Engineer: The target is a PaaI family thioesterase from Pseudomonadota: MTDIPAGFEPFYRKSPVTEPWEPIYCKKTPDAVVLAVRLAKAHTNARGFAHGGFISALADNAMGHSLVSKLDPERQSAVTVNLTVDFLGSAQIGQWVEFTTTFVKTGGTLCFTQCFVSADGVPVARANAVFRVVERTI

The starting minibinder is: GIPPLPPDIYLTKKELKEYFEFNMAAQFPINHLEIKVEADLEIKDGKADAVFKYKFKGTDDWKTTTQTFKVLENEKGEYNVIN

Folding the sequences together gives this model.
């Protein structure tokens, strides 16, 4: 594994579903928690391209973390109500894949987000999600 | 389309408008900040008739489309979308 881009560090949250996809990196900005991976075999379908399910799951994760970072990430989490993903292109092993939340709107009951996914700067997916915010039980 | 809500989520009319506007915008293959969507809702007899007006950023070319949704109303005057 060669260089990771400046500003990225290992992602600080662990979950069982994302464990097989590690290492996952994050870059915190005032507006988002950007997630990223250097695409590897564990992220791919049988044809060697990024799996649509992997893209969808990590886009959901990036949007959820970006949403709660604007609230209280220590006390609140986000539960997905809707998720849609438009696949725009493919990503190959060795490319740097970033999941950038570009829109967050909070509301009383529901919150709304959009995420763009790029591989070496080229768009490969766009995701939209609706969340409800809940209190963390742990 | 615009998906139904989980059965335990009830929204005020204002929140329902926001839900419809977001999901209508999400059907276009663009950045959400590049489109403006406004929904006017008429809710009667278990139906929400939505008139969507939308335009792309940098234009004054408003377009209109309509859609009808099935809704349930709770005792607080809030709505769940079931279809």
């Amino acid at each position: 594994m060669t260089d990771i881009p400046a500003g990225f560090e290992p992602f600080y949250r662990k979950s069982p579903v994302t464990e097989p996809w590690e290492p996952i990196y994050c870059k915190k900005t005032p507006d988002a928690v950007v997630l990223a991976v250097r695409l590897a075999k564990a992220h791919t379908n049988a044809r060697g391209f990024a799996h649509g399910g992997f893209i969808s799951a990590l886009a959901d994760n990036a949007m959820g973390h970006s949403l709660v970072s604007k609230l209280d990430p220590e006390r609140q989490s986000a539960v997905t109500v809707n998720l849609t993903v438009d696949f725009l292109g493919s990503a190959q092993i060795g490319q740097w894949v970033e999941f950038t939340t570009t829109f967050v709107k909070t509301g009383g009951t529901l919150c709304f987000t959009q995420c763009f996914v790029s591989a070496d700067g080229v768009p490969v997916a766009r995701a939209n999600a609706v969340f409800r915010v809940v209190e963390r039980t742990i | 389309g615009i998906p139904p809500l989980p059965p335990d989520i009830y929204l005020t009319k204002k929140e329902l408008k926001e839900y419809f506007e977001f999901n209508m915008a999400a059907q276009f293959p663009i950045n959400h900040l590049e489109i403006k969507v406004e929904a006017d809702l008429e809710i009667k007899d278990g139906k929400a008739d939505a008139v969507f007006k939308y335009k792309f950023k940098g234009t004054d070319d408003w377009k209109t489309t309509t859609q009808t949704f099935k809704v349930l109303e709770n005792e607080k005057g809030e709505y769940n979308v079931i279809n």

Analyst: All structures and binding changes here are computed predictions, not observations.

Engineer: What does Y to F at binder position 10 do?

Analyst: Loop residue Y10 only grazes target T109. Predicted affinity holds about level, so the baseline stays. F10 is just as peripheral, suggesting the hydroxyl matters little.

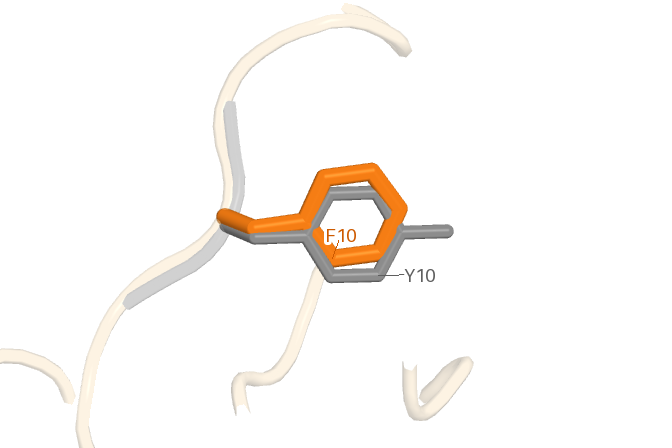
Y to F at position 10, old side chain gray and new orange, with no target residue (blue elsewhere) near enough to draw. Throughout, dashed lines are the polar contacts of just the one model drawn; the text follows the consensus of the predictions, so the two can differ.

Engineer: And P to Y at position 6?

Analyst: This loop proline rests against target V81. Computed binding goes down. Tyrosine merely brushes target T80 and V81, so the compact proline probably fits better.

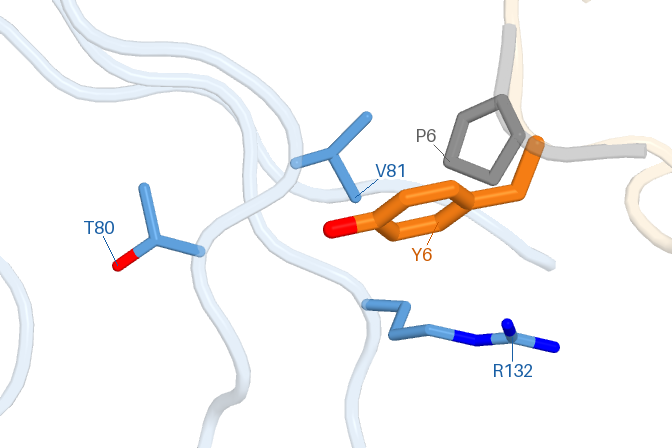
P to Y at position 6, with target T80, V81 and R132.

Engineer: What about N to S at position 31?

Analyst: In a binder loop, N31 lies against target F116. Predicted binding is essentially unchanged. Serine keeps that contact, so the amide seems dispensable, though the baseline retains it.

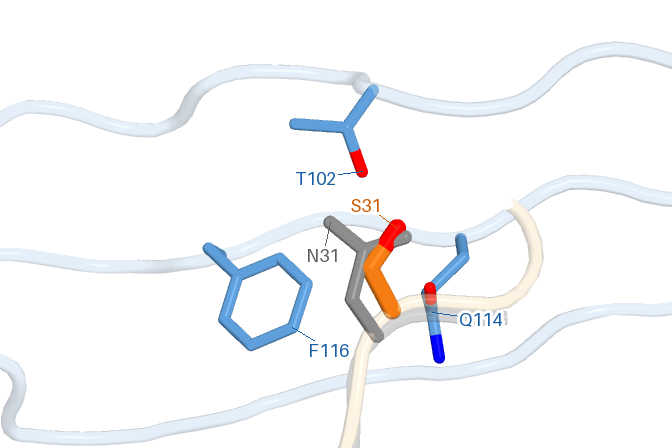
N to S at position 31, with target T102, Q114 and F116.

Engineer: L to F at position 5, with Y to R at position 10?

Analyst: Loop residue L5 skims target V81 and L110, while Y10 skims target T109. Predicted affinity falls sharply. The variant has no reliable modelled placement, so contacts cannot explain the loss or single out either mutation.

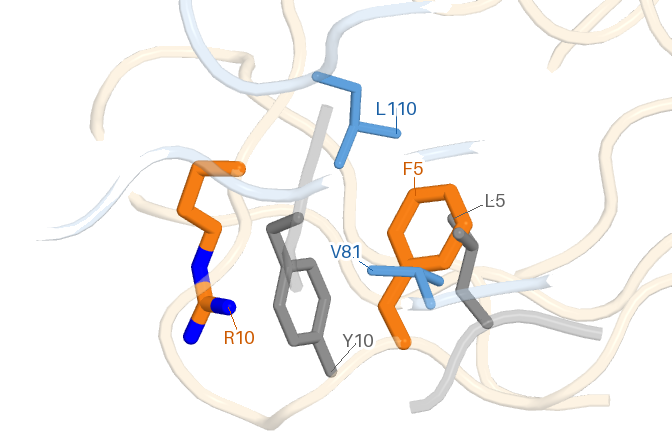
L to F at position 5 and Y to R at position 10, with target V81 and L110.

Engineer: How about Y to H at position 10?

Analyst: The tyrosine hardly reaches target T109. Computed binding stays about the same, and Y10 remains. Histidine makes the same glancing contact, suggesting several rings are tolerated.

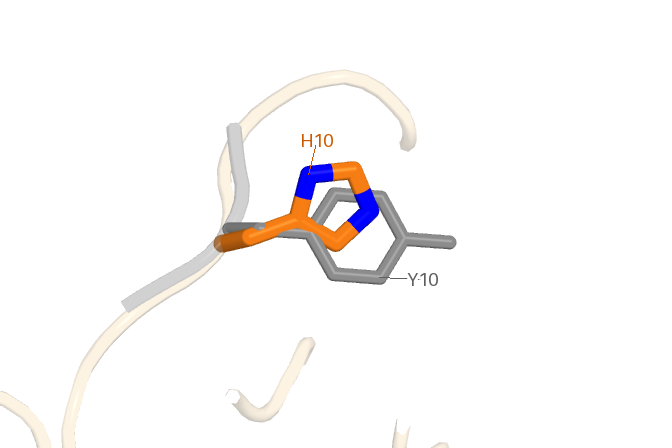
Y to H at position 10, with no target residue near enough to draw.

Engineer: What happens with P to R at position 29?

Analyst: This loop proline just brushes target R126. The variant is a poorer predicted binder. Arginine forms a salt bridge with target D86, but binder I30 and H32 lose their backbone hydrogen bonds to target Q114, and binder N31 leaves target F116. Proline's rigidity may hold the loop in shape for those contacts.

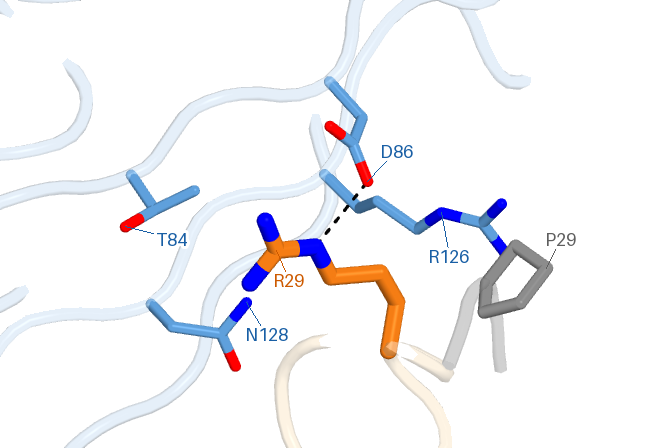
P to R at position 29, with target T84, D86, R126 and N128.

Engineer: N to Q at position 23?

Analyst: N23, in the binder's first helix, lightly touches target N82 and V130. The mutation is predicted to boost binding and joins the baseline. Glutamine hydrogen-bonds to target N82, probably because its extra methylene lets the amide reach. Meanwhile, binder Y19 loses its hydrogen bond and packing with that residue, and binder E18 eases off target F112.

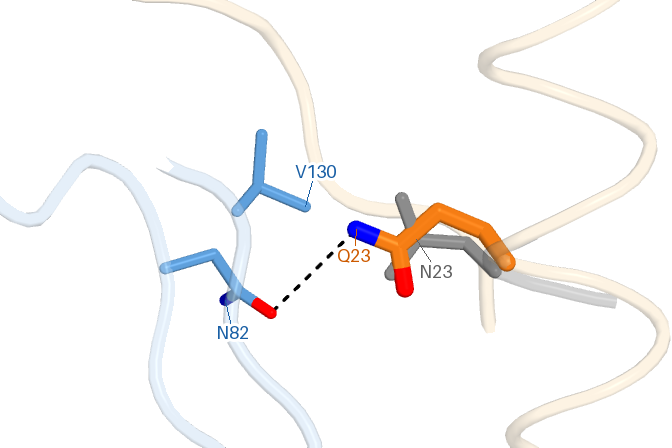
N to Q at position 23, with target N82 and V130.

Engineer: E to M at position 15, together with H to I at position 32?

Analyst: Helix residue E15 hydrogen-bonds to the backbone and side chain of target T109. Loop residue H32 rests on target F103, with a backbone hydrogen bond to target Q114. Predicted affinity rises, and both mutations enter the baseline. Methionine trades the T109 bonds for packing against target G107, T109 and L110. Isoleucine keeps histidine's contacts and adds packing against Q114. This variant alone cannot show which mutation helps.

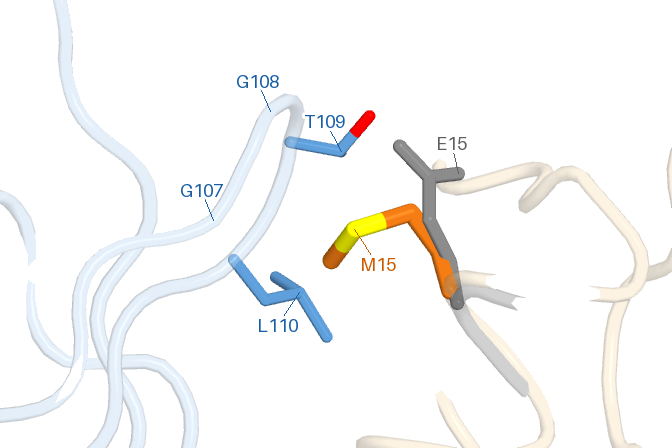
E to M at position 15, with target G107, G108, T109 and L110.

Engineer: And M back to E at position 15?

Analyst: M15 lies against target G107, T109 and L110. Computed binding goes up, making this the baseline. Glutamate regains both hydrogen bonds to T109, which apparently suit this target loop better than nonpolar packing. Only I32 now separates this design from the baseline before the paired mutations, so isoleucine earns that gain, probably through its added packing.

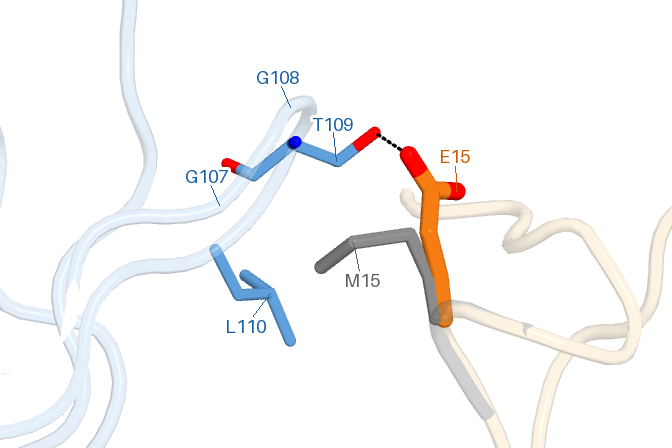
M to E at position 15, with target G107, G108, T109 and L110.

Engineer: What does L to F at position 11 do?

Analyst: Loop residue L11 nestles against target T109 and L110. The mutation is predicted to diminish binding greatly. Phenylalanine touches the same pair, but binder Y19 loses target L110, and binder Q23 loses its bond to target N82. The larger ring may nudge the helix out of position.

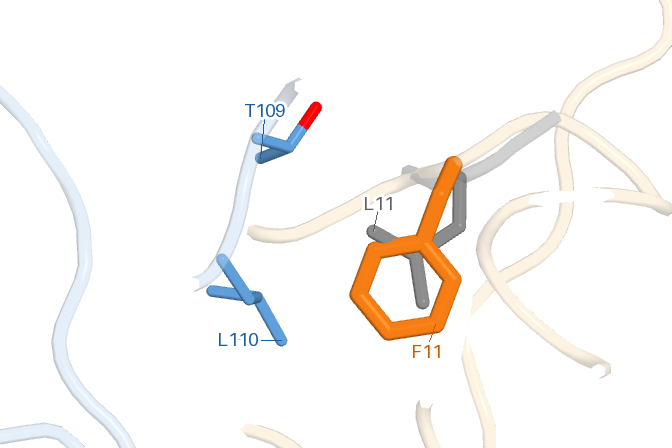
L to F at position 11, with target T109 and L110.

Engineer: L to V at position 5, plus E to K at position 18?

Analyst: L5 grazes target V81 and L110, and helix residue E18 grazes target K105 and F112. This is a far poorer predicted binder. Valine settles against V81, lysine against F112, and binder Y19 regains its bond to target N82, so the contacts don't explain the loss. Repulsion between the new lysine and target K105 is possible, but neither mutation is isolated.

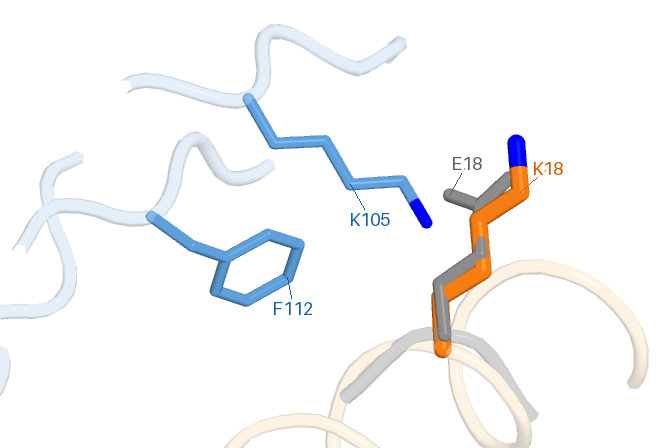
E to K at position 18, with target K105 and F112.

Engineer: L to M at position 5, with P to Y at position 29?

Analyst: Both original residues make only faint contact, L5 with target V81 and L110, and P29 with target R126. Computed binding goes down steeply. Methionine finds no consistent partner, while tyrosine lies against target D86 and R126 and makes a backbone hydrogen bond to the latter. Losing proline's rigidity may again cost something, but either mutation could be responsible.

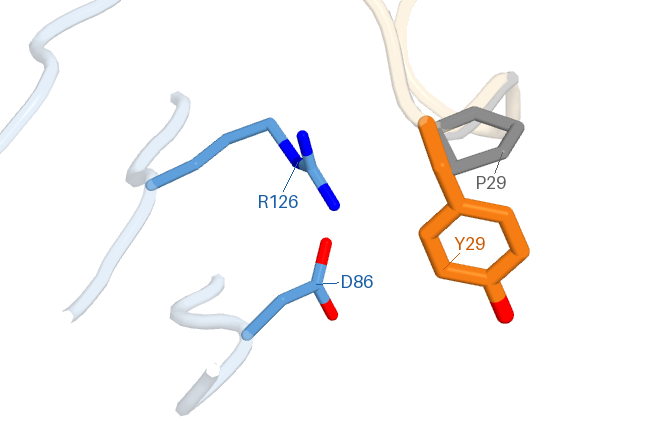
P to Y at position 29, with target D86 and R126.

Engineer: How about E to T at position 15?

Analyst: E15 holds target T109 through two hydrogen bonds. Predicted affinity falls. Threonine rests against target L110 and makes neither bond, probably because it is too short.

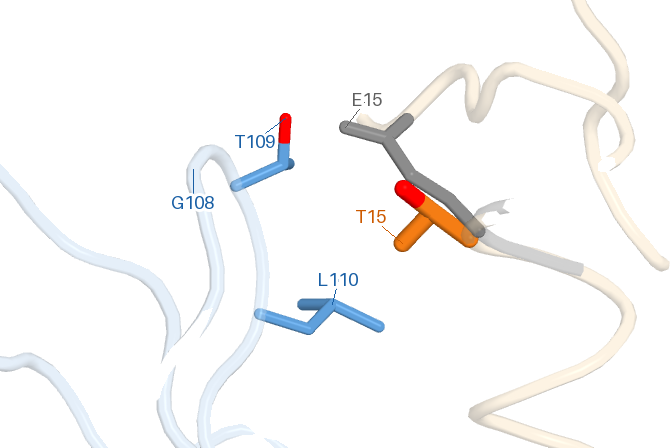
E to T at position 15, with target G108, T109 and L110.

Engineer: E to I at position 18, with Y to L at position 19?

Analyst: E18 skims target K105 and F112, while its helix neighbor Y19 covers target L110, F112 and V130. The pair is predicted to diminish binding. Isoleucine presses against K105 and F112, but leucine keeps only F112, and binder Q23 loses its bond to target N82. Losing the broad ring is a plausible cause, though the two mutations cannot be separated.

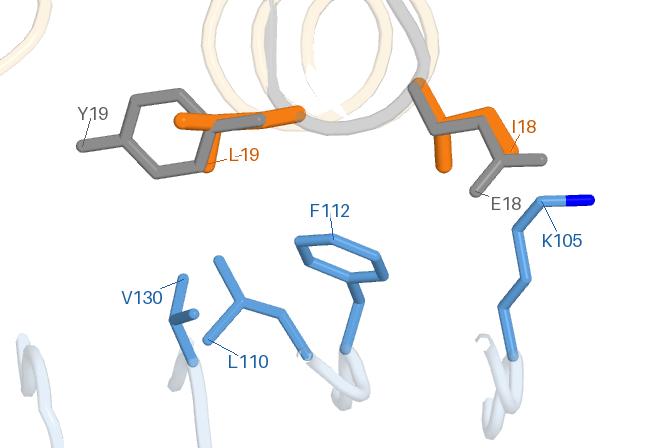
Y to L at position 19 and E to I at position 18, with target K105, L110, F112 and V130.

Engineer: What about A to L at position 26?

Analyst: This helix alanine sits against target N128. Computed binding goes down. Leucine keeps that contact, and binder residues 26, 28 and 30 gain backbone hydrogen bonds to target R126. However, binder Q23 and I30 lose their bonds to target N82 and Q114, respectively. The added bulk seems to shift the helix and loop.

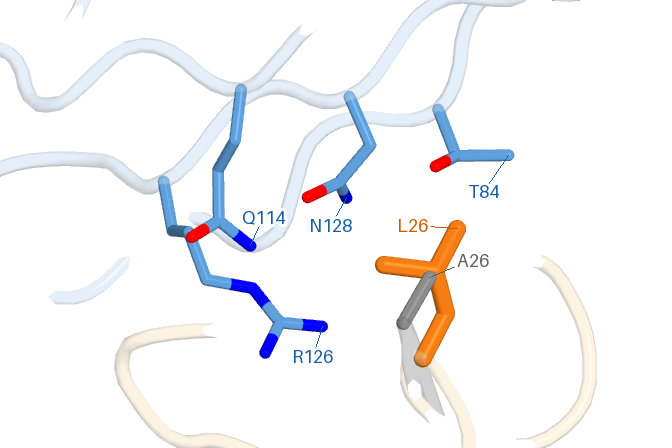
A to L at position 26, with target T84, Q114, R126 and N128.

Engineer: And E to L at position 18?

Analyst: E18 only brushes target K105 and F112. Predicted affinity is about unchanged, and the baseline stays. Leucine leans on F112, but extra packing here apparently adds little.

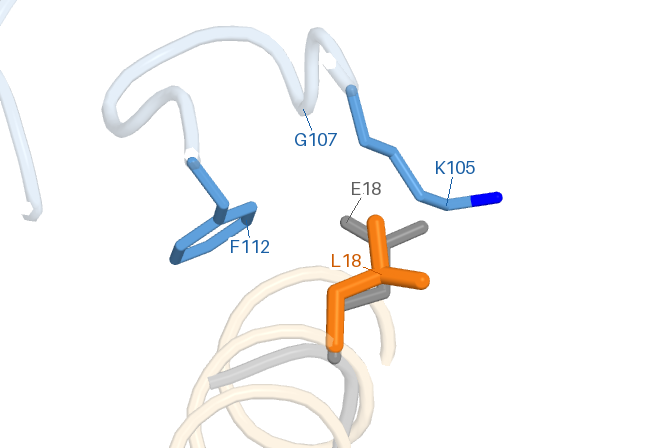
E to L at position 18, with target K105, G107 and F112.

Engineer: Which design is best overall?

Analyst: The one carrying N to Q at position 23 and H to I at position 32. It is a far better predicted binder than the start, with a confidently modelled interface: GIPPLPPDIYLTKKELKEYFEFQMAAQFPINILEIKVEADLEIKDGKADAVFKYKFKGTDDWKTTTQTFKVLENEKGEYNVIN

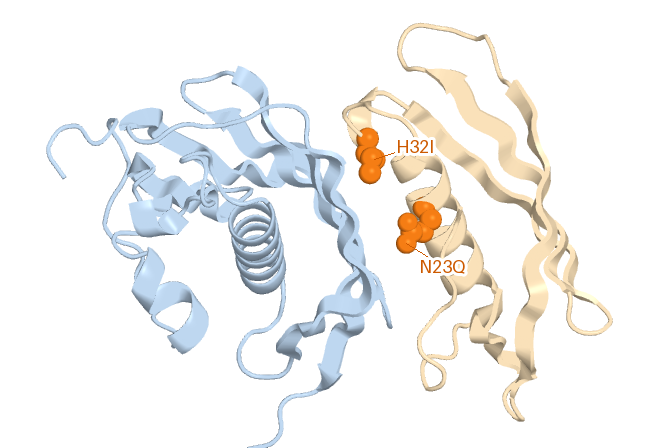
The final complex, target pale blue and binder pale orange, with side chains that differ from the start as orange spheres.

Engineer: What does this target want from a binder?

Analyst: The predictions favor nonpolar cover over the target's strands. Binder aromatics Y19 and F22 together span target F103, L110, F112 and V130, though F22 is never varied. Compact P6 and aliphatic I9 and L11 cover target V81 and L110, while binder I32 and L33 meet target F103.

They also favor polar groups with enough reach: glutamate at 15 for target T109 and glutamine at 23 for target N82. Backbone bonds from binder positions 30 and 32 to target Q114, and a salt bridge from binder D8 to target R132, complete the polar contacts.

Positions 10, 18 and 31 tolerate some change. The predictions argue against added bulk at 6, 11 and 26, and against replacing P29. Every variant altering L5 fares much worse, though each carries a second mutation. New contacts seem a poor trade when they displace existing hydrogen bonds.